Student: The target is DNA polymerase II from Serratia, and the binder is an antibody Fv. Which surface does the antibody cover? These are the starting sequences, with residues numbered sequentially along each chain.
Target: MSFNLANKTKEEMDKIYVDKEAAGVAFKERYYQPVIAEQVAASQPPHLQDYFFERLKVHRAYSKTLGRIAPPQEERK
Starting antibody: VH: EVQLVQSGAEVKKPGDSLKISCKGSGYDITKYNIGWVRQKPGKGLEWMGIIIPLQKDERYSPSSLGQVSISVDKSISTAYLQWSSLKASDTAMYYCARGYKKLVSYGQLGLLAYWGQGTLVTVSS VL: QSVLTQPPSVSAAPGQKVTISCSGSNSDFGRGGVSWYQQLPETAPKLLIYENNKRPSGIPDRFSGSKSGTSATLGITGLQTGDEADYYCGTWDRLPDGQVFGTGTKVTVL

Predicted starting complex, target first:
């Protein structure tokens, strides 16, 4: 049975999750939501933290191709 | 006490290479952002870029991208700003500055709290 | 195109109040917080205000900041001759993904 056809490895699954978490950070940053990238990275598997920041760069670059987000109509003072 | 001490003034010619330094003390340089800001004679502050050690990343302003490089030597707690070929328009005071906090949200990446004394770079033919 | 516009100069007598505006043209101006810097003659800039209205330790409360919409304001009350300096606003701009400084305001004490 080919491993590649039947199931993703744990490492492959972990990389997918890490990439999703990096995309989430870039999304929050585009909206200026309070997020600290280093804290999100610290919650990832230690051997994938460099991968997290690599993916974060990709998602931040994609975010720069998107438009600005206007502030909410009701701004608090 | 947190201090940033910059290298001395430079007098250069167009086409020269140059590497100026910013030595940090009283803190761990690998944990804080270092930004570079220039001020041309009689002009305002212009952000050049920032190195983000915890994210292994850098940002450059559009005018600085491809023109200079920002780096850090952890072993001597020193940040650098480097040109391969200076232009007369590079004549300016150059400041390094450290971020306010170790961990900041995205919108606070450029917040600069501790400033070096500046390095005057004069580039004339 | 990020442009942070400040008046070129303001002036007042000692003891008076001055305000300095900082205007952005982009809809997301100052979403990450506005900072203010003081540059005394022939010195490095000094952080006065961060996150719109917060003061670092050692900055007297006669310096205040606020933000509303696409504009921010630095207030200086009890103006002193030692306040004669250039003042810059700053904010992070997602496009182009970097810090932007305002055009600067010279405060003159009459």
């Amino acid at each position: 049975m080919s491993f590649n056809l039947a199931n993703k490895t744990k490492e492959e699954m972990d990389k997918i999750y890490v990439d999703k978490e990096a995309a989430g950070v870039a999304f929050k940053e585009r909206y200026y939501q309070p997020v600290i990238a280093e804290q999100v990275a610290a919650s990832q598997p230690p051997h994938l933290q460099d991968y997290f920041f690599e993916r974060l760069k990709v998602h931040r670059a994609y975010s720069k191709t998107l438009g600005r987000i206007a502030p909410p109509q009701e701004e608090r003072k | 006490e947190v201090q940033l001490v910059q290298s001395g003034a430079e007098v250069k010619k167009p086409g020269d290479s140059l590497k100026i330094s910013c030595k940090g003390s009283g803190y761990d340089i690998t944990k804080y952002n270092i930004g570079w800001v220039r001020q041309k004679p009689g002009k305002g502050l212009e952000w050049m870029g920032i190195i983000i050690p915890l994210q292994k990343d850098e940002r450059y302003s559009p005018s600085s991208l491809g023109q200079v490089s920002i780096s850090v030597d952890k072993s001597i707690s020193t940040a650098y700003l480097q040109w391969s070929s200076l232009k007369a328009s590079d004549t300016a005071m150059y400041y390094c500055a450290r971020g306010y906090k170790k961990l900041v949200s995205y919108g606070q990446l450029g917040l600069l709290a501790y400033w070096g004394q500046g390095t005057l770079v004069t580039v004339s033919s | 195109q990020s442009v942070l516009t400040q008046p070129p100069s303001v002036s007042a007598a000692p003891g008076q109040k001055v305000t300095i505006s900082c205007s952005g043209s982009n809809s997301d101006f100052g979403r990450g917080g506005v900072s203010w810097y003081q540059q005394l003659p022939e010195t490095a800039p000094k952080l006065l205000i961060y996150e719109n209205n917060k003061r670092p330790s050692g900055i007297p409360d006669r310096f205040s900041g606020s933000k509303s919409g696409t504009s921010a304001t630095l207030g200086i009350t009890g103006l002193q001759t030692g306040d004669e300096a250039d003042y810059y606003c700053g904010t992070w701009d997602r496009l182009p993904d970097g810090q932007v400084f305002g055009t600067g305001t010279k405060v003159t004490v009459l």

Tutor: It covers the faces of several helices and the loop between two of them. Target E29, R30 and Y31 lead into the loop Y32 to I36, and A37 and E38 begin the next helix. Beside them lie D50, F53, K57, R60 and K64, then a tail from R68 to P71. The patch mixes acids, many bases and a greasy, partly aromatic loop. In the starting model, the heavy chain sits mostly over E38, D50, K57 and R60, and the light chain over Y32, K64 and R68. All structures and binding effects here are computed with a model; none is measured in a laboratory.

Student: The starting antibody is the first template. Take heavy-chain K56S, in CDR-H2. K56 forms a salt bridge with target D50, and its backbone hydrogen-bonds to K57. What does serine do?

Tutor: This design is a much poorer predicted binder, so the template stays. The model cannot place S56 reliably. A likely reason is charge: serine is short and neutral, so it cannot pair with D50 as lysine does.

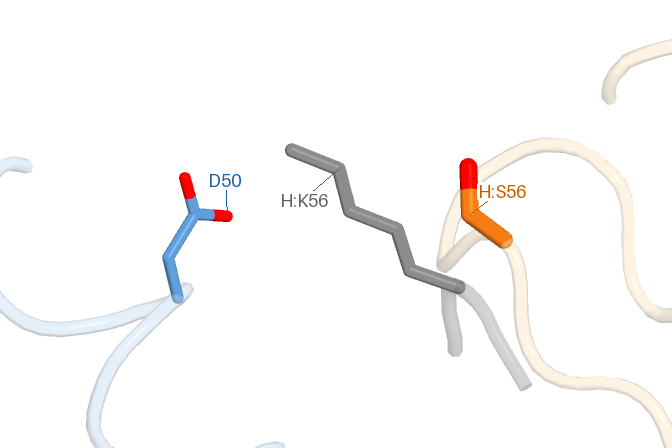
Heavy-chain K56S near target D50, with the variant laid onto the earlier design's pose; the old side chain is gray, the new one orange and the target blue. The close-ups each come from a single predicted structure, whose polar contacts are dashed; the text follows the consensus of the predictions, so the two can differ.

Student: Next is a light-chain set, D28Y + G32R + D93Y. D28, in CDR-L1, contacts target Y32 and forms a salt bridge with R68. D93, in CDR-L3, also pairs with R68, while G32 only grazes Y32.

Tutor: Predicted binding is far weaker, and the template is unchanged. None of the three new residues has a dependable position. Taken together, the replacements remove two negative charges facing R68 and add a positive one nearby, which probably hurts, though the design cannot divide the blame.

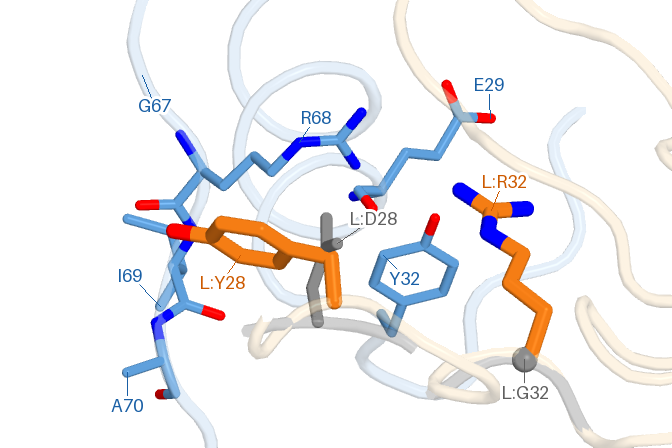
Light-chain D28Y and G32R near target Y32 and R68, with the variant laid onto the earlier design's pose.

Student: Then light-chain D28S tests that position alone. The same D28 contacts are at stake: Y32 and the salt bridge with R68.

Tutor: On its own, this replacement is predicted to impair binding severely; the template stands. S28 keeps no lasting contact with the target. Light-chain N26 also loses its contact with R68, and R94 loses a hydrogen bond to the backbone of L66. The missing negative charge opposite R68 is the likeliest cause.

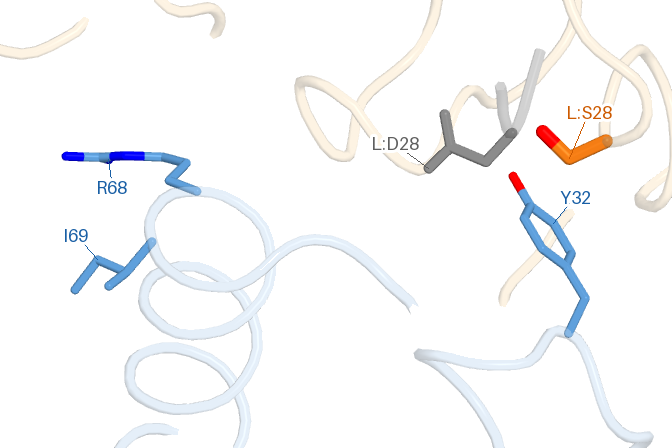
Light-chain D28S near target Y32, R68 and I69.

Student: Back to CDR-H2 with heavy-chain D57N. D57 rests against target K57 and forms a salt bridge with R60. Asparagine is nearly the same size.

Tutor: Even so, the design comes out far behind in the prediction, and the template is kept. N57 has no trustworthy placement. Since size hardly changes, the lost negative charge beside R60 is the natural suspect.

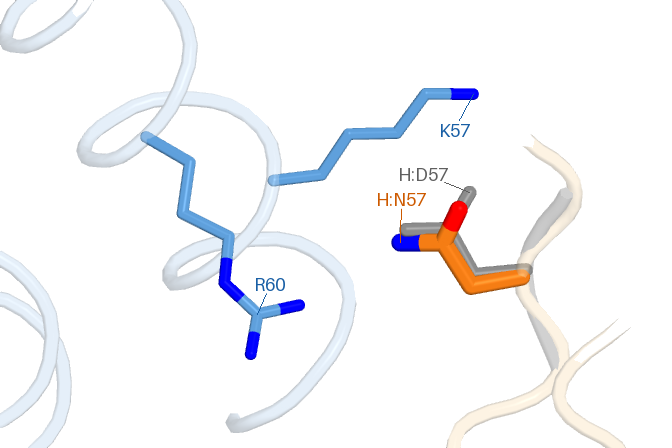
Heavy-chain D57N near target K57 and R60.

Student: Now a set across both chains: heavy-chain I52Y + Y106H and light-chain S27D. I52 has no lasting target contact. Y106, in CDR-H3, packs against E29 and Y32, and S27 lightly brushes the tail from R68 to P71.

Tutor: Predicted binding is sharply reduced, so the template does not move. The model is unsure where any of the new side chains goes. The contacts do not show which replacement is responsible.

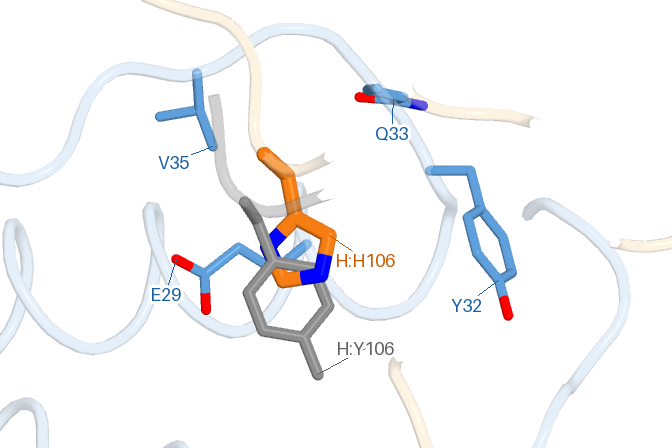
Heavy-chain Y106H near target E29, Y32, Q33 and V35.

Student: What about light-chain D97T, in CDR-L3? D97 contacts target K64 and forms a salt bridge with it.

Tutor: It is a far poorer predicted binder than the template, which remains in place. T97 cannot be positioned with confidence. Threonine is neutral, so the charge pairing with K64 is probably what is missed.

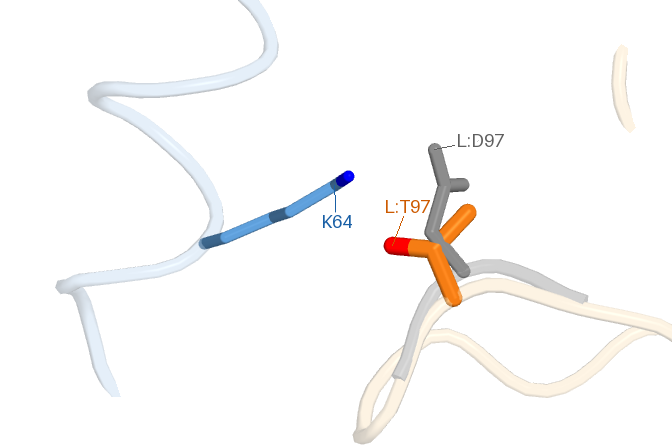
Light-chain D97T near target K64, with the variant laid onto the earlier design's pose.

Student: Next, three CDR-H2 replacements together: heavy-chain Q55N + D57Y + R59T. Q55 hydrogen-bonds to target E38 and R60 and also touches F53. D57 pairs with R60, while R59 sits near R60 and K64, positive beside positive.

Tutor: The trio is predicted to impair binding badly, and the template carries on. All three new residues lack a reliable pose. Losing the charge at 57 may well contribute, as D57N alone also does poorly, but the effects of Q55N and R59T cannot be separated out.

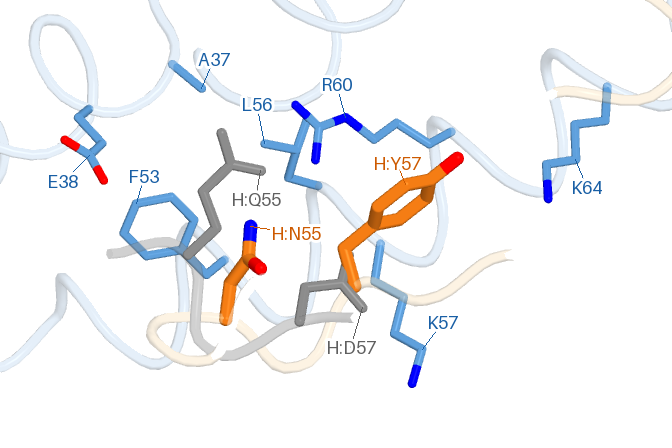
Heavy-chain Q55N and D57Y near target E38, F53, K57 and R60.

Student: Heavy-chain I52K puts a positive charge where I52 makes no lasting contact. Target E38 is close by. Does that help?

Tutor: Predicted binding is weaker, plainly though not drastically, and the template is retained. K52 does form a salt bridge with E38. Yet heavy-chain L54 loses its contact with E38, and Q55 loses its hydrogen bonds to E38 and R60. The new charge pair seems to cost more than it brings. Smaller gains, L103 touching Q39 and light-chain R94 hydrogen-bonding to S63, do not make up for it.

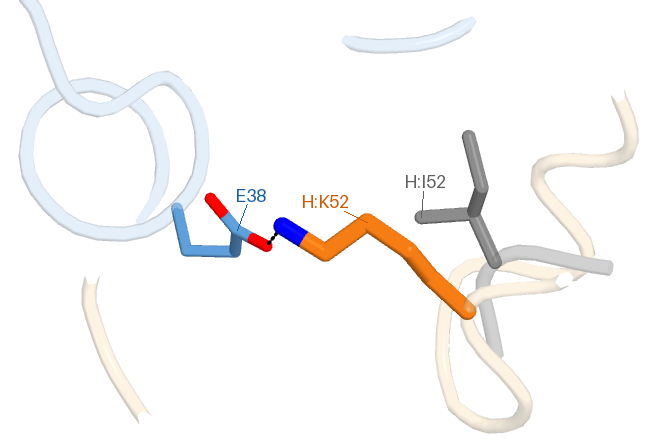
Heavy-chain I52K near target E38.

Student: Light-chain N26Q looks mild. N26, in CDR-L1, packs against target R68, and glutamine carries the same polar group on a longer side chain.

Tutor: The design nevertheless falls far behind in the prediction, leaving the template as it was. Q26 has no confident placement. With the chemistry so similar, the extra length may be the problem.

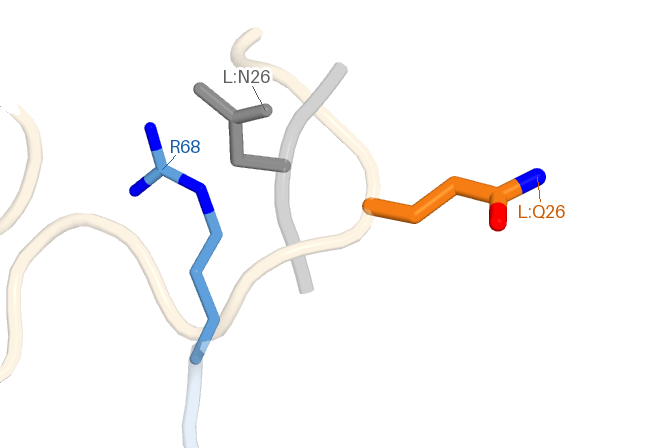
Light-chain N26Q near target R68, with the variant laid onto the earlier design's pose.

Student: Heavy-chain Y106M changes Y106 by itself. The tyrosine lies against target E29 and Y32; methionine is also sizeable, but not aromatic.

Tutor: Predicted binding drops heavily, and the template holds. M106 is not placed with any certainty, so the contacts offer no firm explanation.

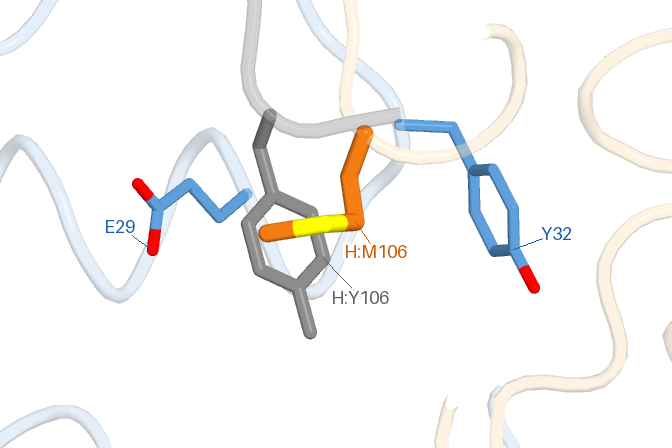
Heavy-chain Y106M near target E29 and Y32.

Student: Then light-chain L95N, in CDR-L3. L95 packs on target K64 and R68, and its backbone hydrogen-bonds to R68.

Tutor: This one is a poorer predicted binder by a clear margin, so the template stays. N95 makes no lasting contact. Light-chain N26 also lets go of R68, and R94 loses hydrogen bonds to the backbones of S63 and L66, while the backbone of W92 gains one to Y32. Polar asparagine is probably a poor stand-in for leucine's greasy packing.

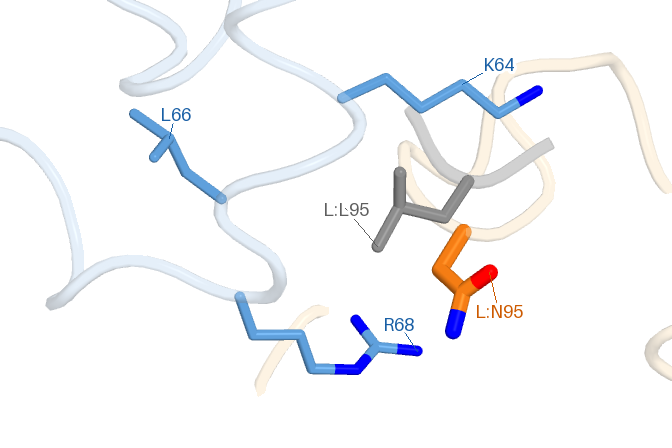
Light-chain L95N near target K64, L66 and R68.

Student: Another set spans both chains: heavy-chain Y106R with light-chain R31E + R94D. Y106 touches target E29 and Y32. The side chain of R31 hydrogen-bonds to the backbone of Y31, and that of R94 to the backbones of S63, L66 and G67. Both arginines also contact Y32, and R94 sits near R30, a like charge.

Tutor: Predicted binding is greatly reduced, with no change of template. None of the new residues settles into a reliable pose. Two long arginines give way to shorter acids, which may not reach the same partners, but the three effects cannot be untangled.

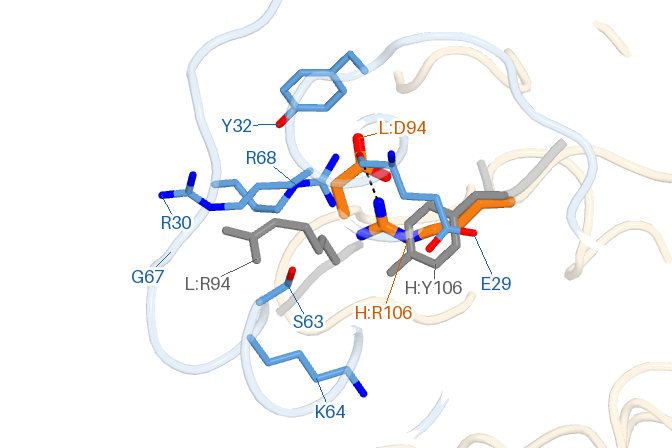
Light-chain R94D and heavy-chain Y106R near target E29, R30, Y32 and S63.

Student: Heavy-chain L103Y is in CDR-H3. L103 packs against target I36 and E38, one greasy and one charged. What follows from tyrosine?

Tutor: It is predicted to improve binding, so L103Y is carried forward and this design becomes the template. Y103 keeps the contacts with I36 and E38, though light-chain R94 no longer packs on Y32. Tyrosine is larger and combines an aromatic ring with a polar group, which may suit this mixed pair better.

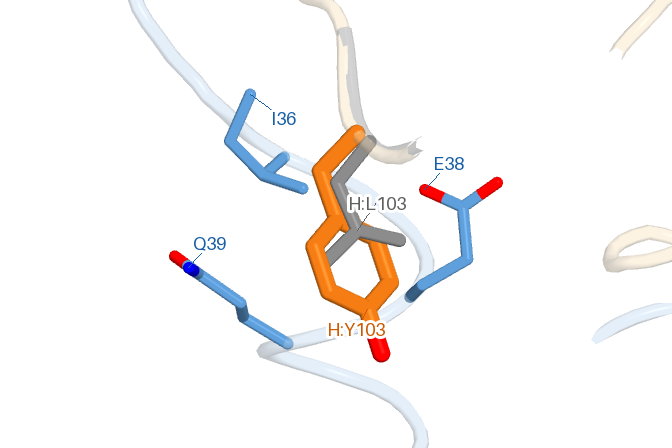
Heavy-chain L103Y near target I36, E38 and Q39.

Student: On the template with Y103, heavy-chain Y106N revisits position 106. Y106 still packs on target E29 and Y32.

Tutor: Predicted binding is essentially unchanged, and the template keeps its tyrosine. N106 holds on to E29 but not Y32. Elsewhere, light-chain N26 gains a hydrogen bond to R68 and L95 touches G67, while D28 loses its contact with I69 and R94 its hydrogen bond to the backbone of L66. These small gains and losses may offset each other. So an aromatic residue at 106 is not strictly required here, and why methionine did so badly on the earlier template remains unexplained.

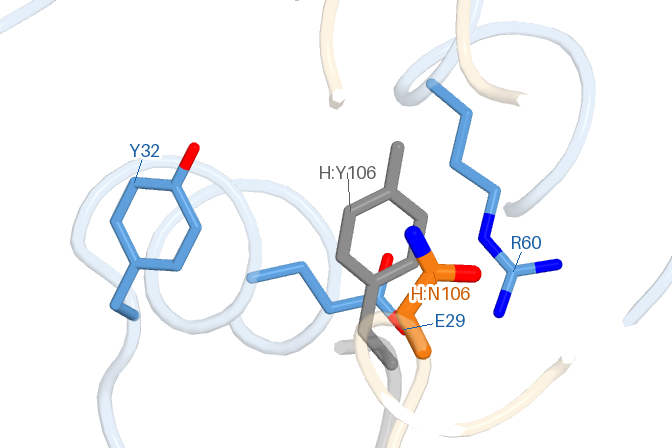
Heavy-chain Y106N near target E29, Y32 and R60.

Student: Now heavy-chain G107T with light-chain L95A + P96I. G107 and P96 barely reach target Y32 and K64 respectively. L95 packs on K64 and R68, with its backbone hydrogen bond to R68.

Tutor: The design lands far behind in the prediction, and the template is unchanged. T107 does pack on Y32, but A95 has no steady contact and I96 still only skims K64. Heavy-chain Y106 loses Y32, light-chain N26 loses R68, and S27 loses its hydrogen bond to the backbone of I69. Alanine's small size may leave L95's packing unfilled, though the replacements came together.

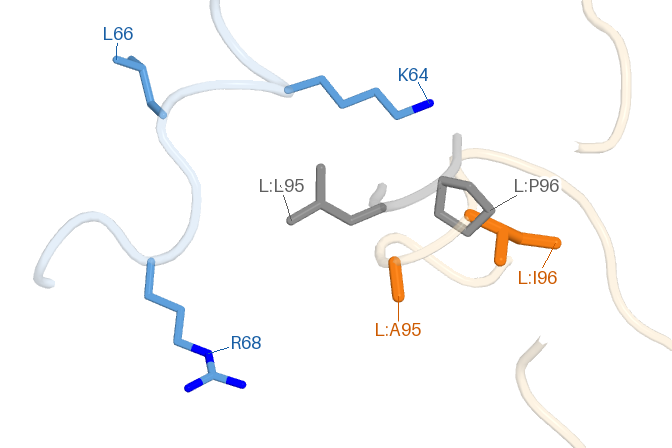
Light-chain L95A and P96I near target K64, L66 and R68.

Student: Consider heavy-chain S105W with light-chain S27M + P96E. S105 scarcely meets target V35 and I36. In this template, the side chain of S27 hydrogen-bonds to the backbone of I69 and packs on P71, and P96 skims K64.

Tutor: Predicted binding is stronger, and all three replacements pass into the template. W105 packs across Y32, Q33, P34 and V35, whereas M27 and E96 make no lasting contact. The whole pose shifts: heavy-chain E58 gains a salt bridge with K57, light-chain D28 moves from R68 to P71, and N26 leaves R68. Tryptophan's large aromatic surface suits this greasy loop and may drive the gain, but no design tests it alone.

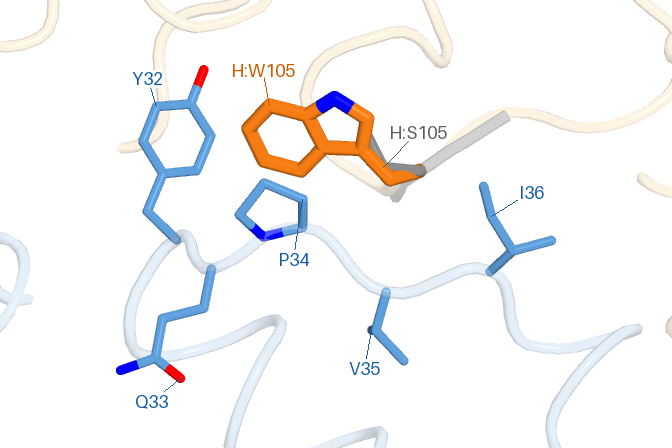
Heavy-chain S105W near target Y32, Q33, P34, V35 and I36.

Student: Which design is best overall?

Tutor: That last one, with heavy-chain L103Y + S105W and light-chain S27M + P96E. It is a better predicted binder than the starting antibody, and its modelled interface is moderately confident.
Final antibody: VH: EVQLVQSGAEVKKPGDSLKISCKGSGYDITKYNIGWVRQKPGKGLEWMGIIIPLQKDERYSPSSLGQVSISVDKSISTAYLQWSSLKASDTAMYYCARGYKKYVWYGQLGLLAYWGQGTLVTVSS VL: QSVLTQPPSVSAAPGQKVTISCSGSNMDFGRGGVSWYQQLPETAPKLLIYENNKRPSGIPDRFSGSKSGTSATLGITGLQTGDEADYYCGTWDRLEDGQVFGTGTKVTVL

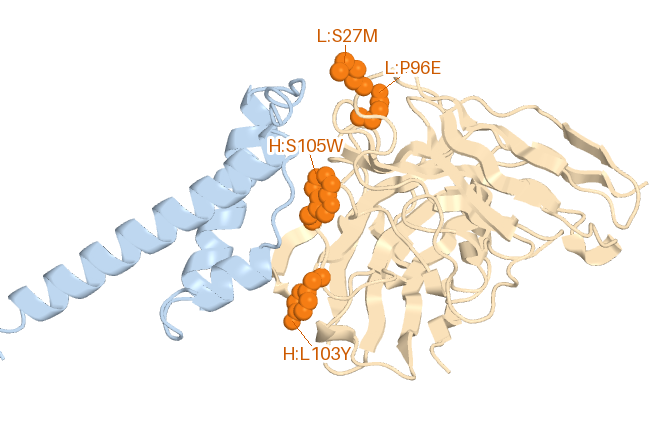
The whole final complex, with the target pale blue, the binder pale orange and the side chains that differ from the start shown as orange spheres.

Student: So what does this target want from a binder?

Tutor: In CDR-H2, the predictions favor matched charges: a lysine at heavy-chain 56 for target D50, and an acid at 57 for R60. They also favor leaving 52 without a lysine, which disturbs L54 and Q55. Q55 itself appears worth keeping, though it is replaced only within a set.

In CDR-H3, they favor a tyrosine at 103 over I36 and E38, and probably a large aromatic at 105 over the loop Y32 to V35. Position 106 is less clear: tyrosine serves well, asparagine matches it on the later template, and methionine is best avoided.

On the light chain, they favor acids at 28 and 97, asparagine at 26 and a large greasy residue at 95. D93, R31 and R94 are replaced only in sets, so their separate worth is open. These preferences also come from poses before the final shift, after which contacts with K64 and R68 no longer stand out, while R31, W92 and R94 gather around Y32.

The main things to avoid are neutralizing an acid that faces a target base, and judging a new salt bridge without asking which contacts it displaces. Whether any of these antibodies really binds is still unknown.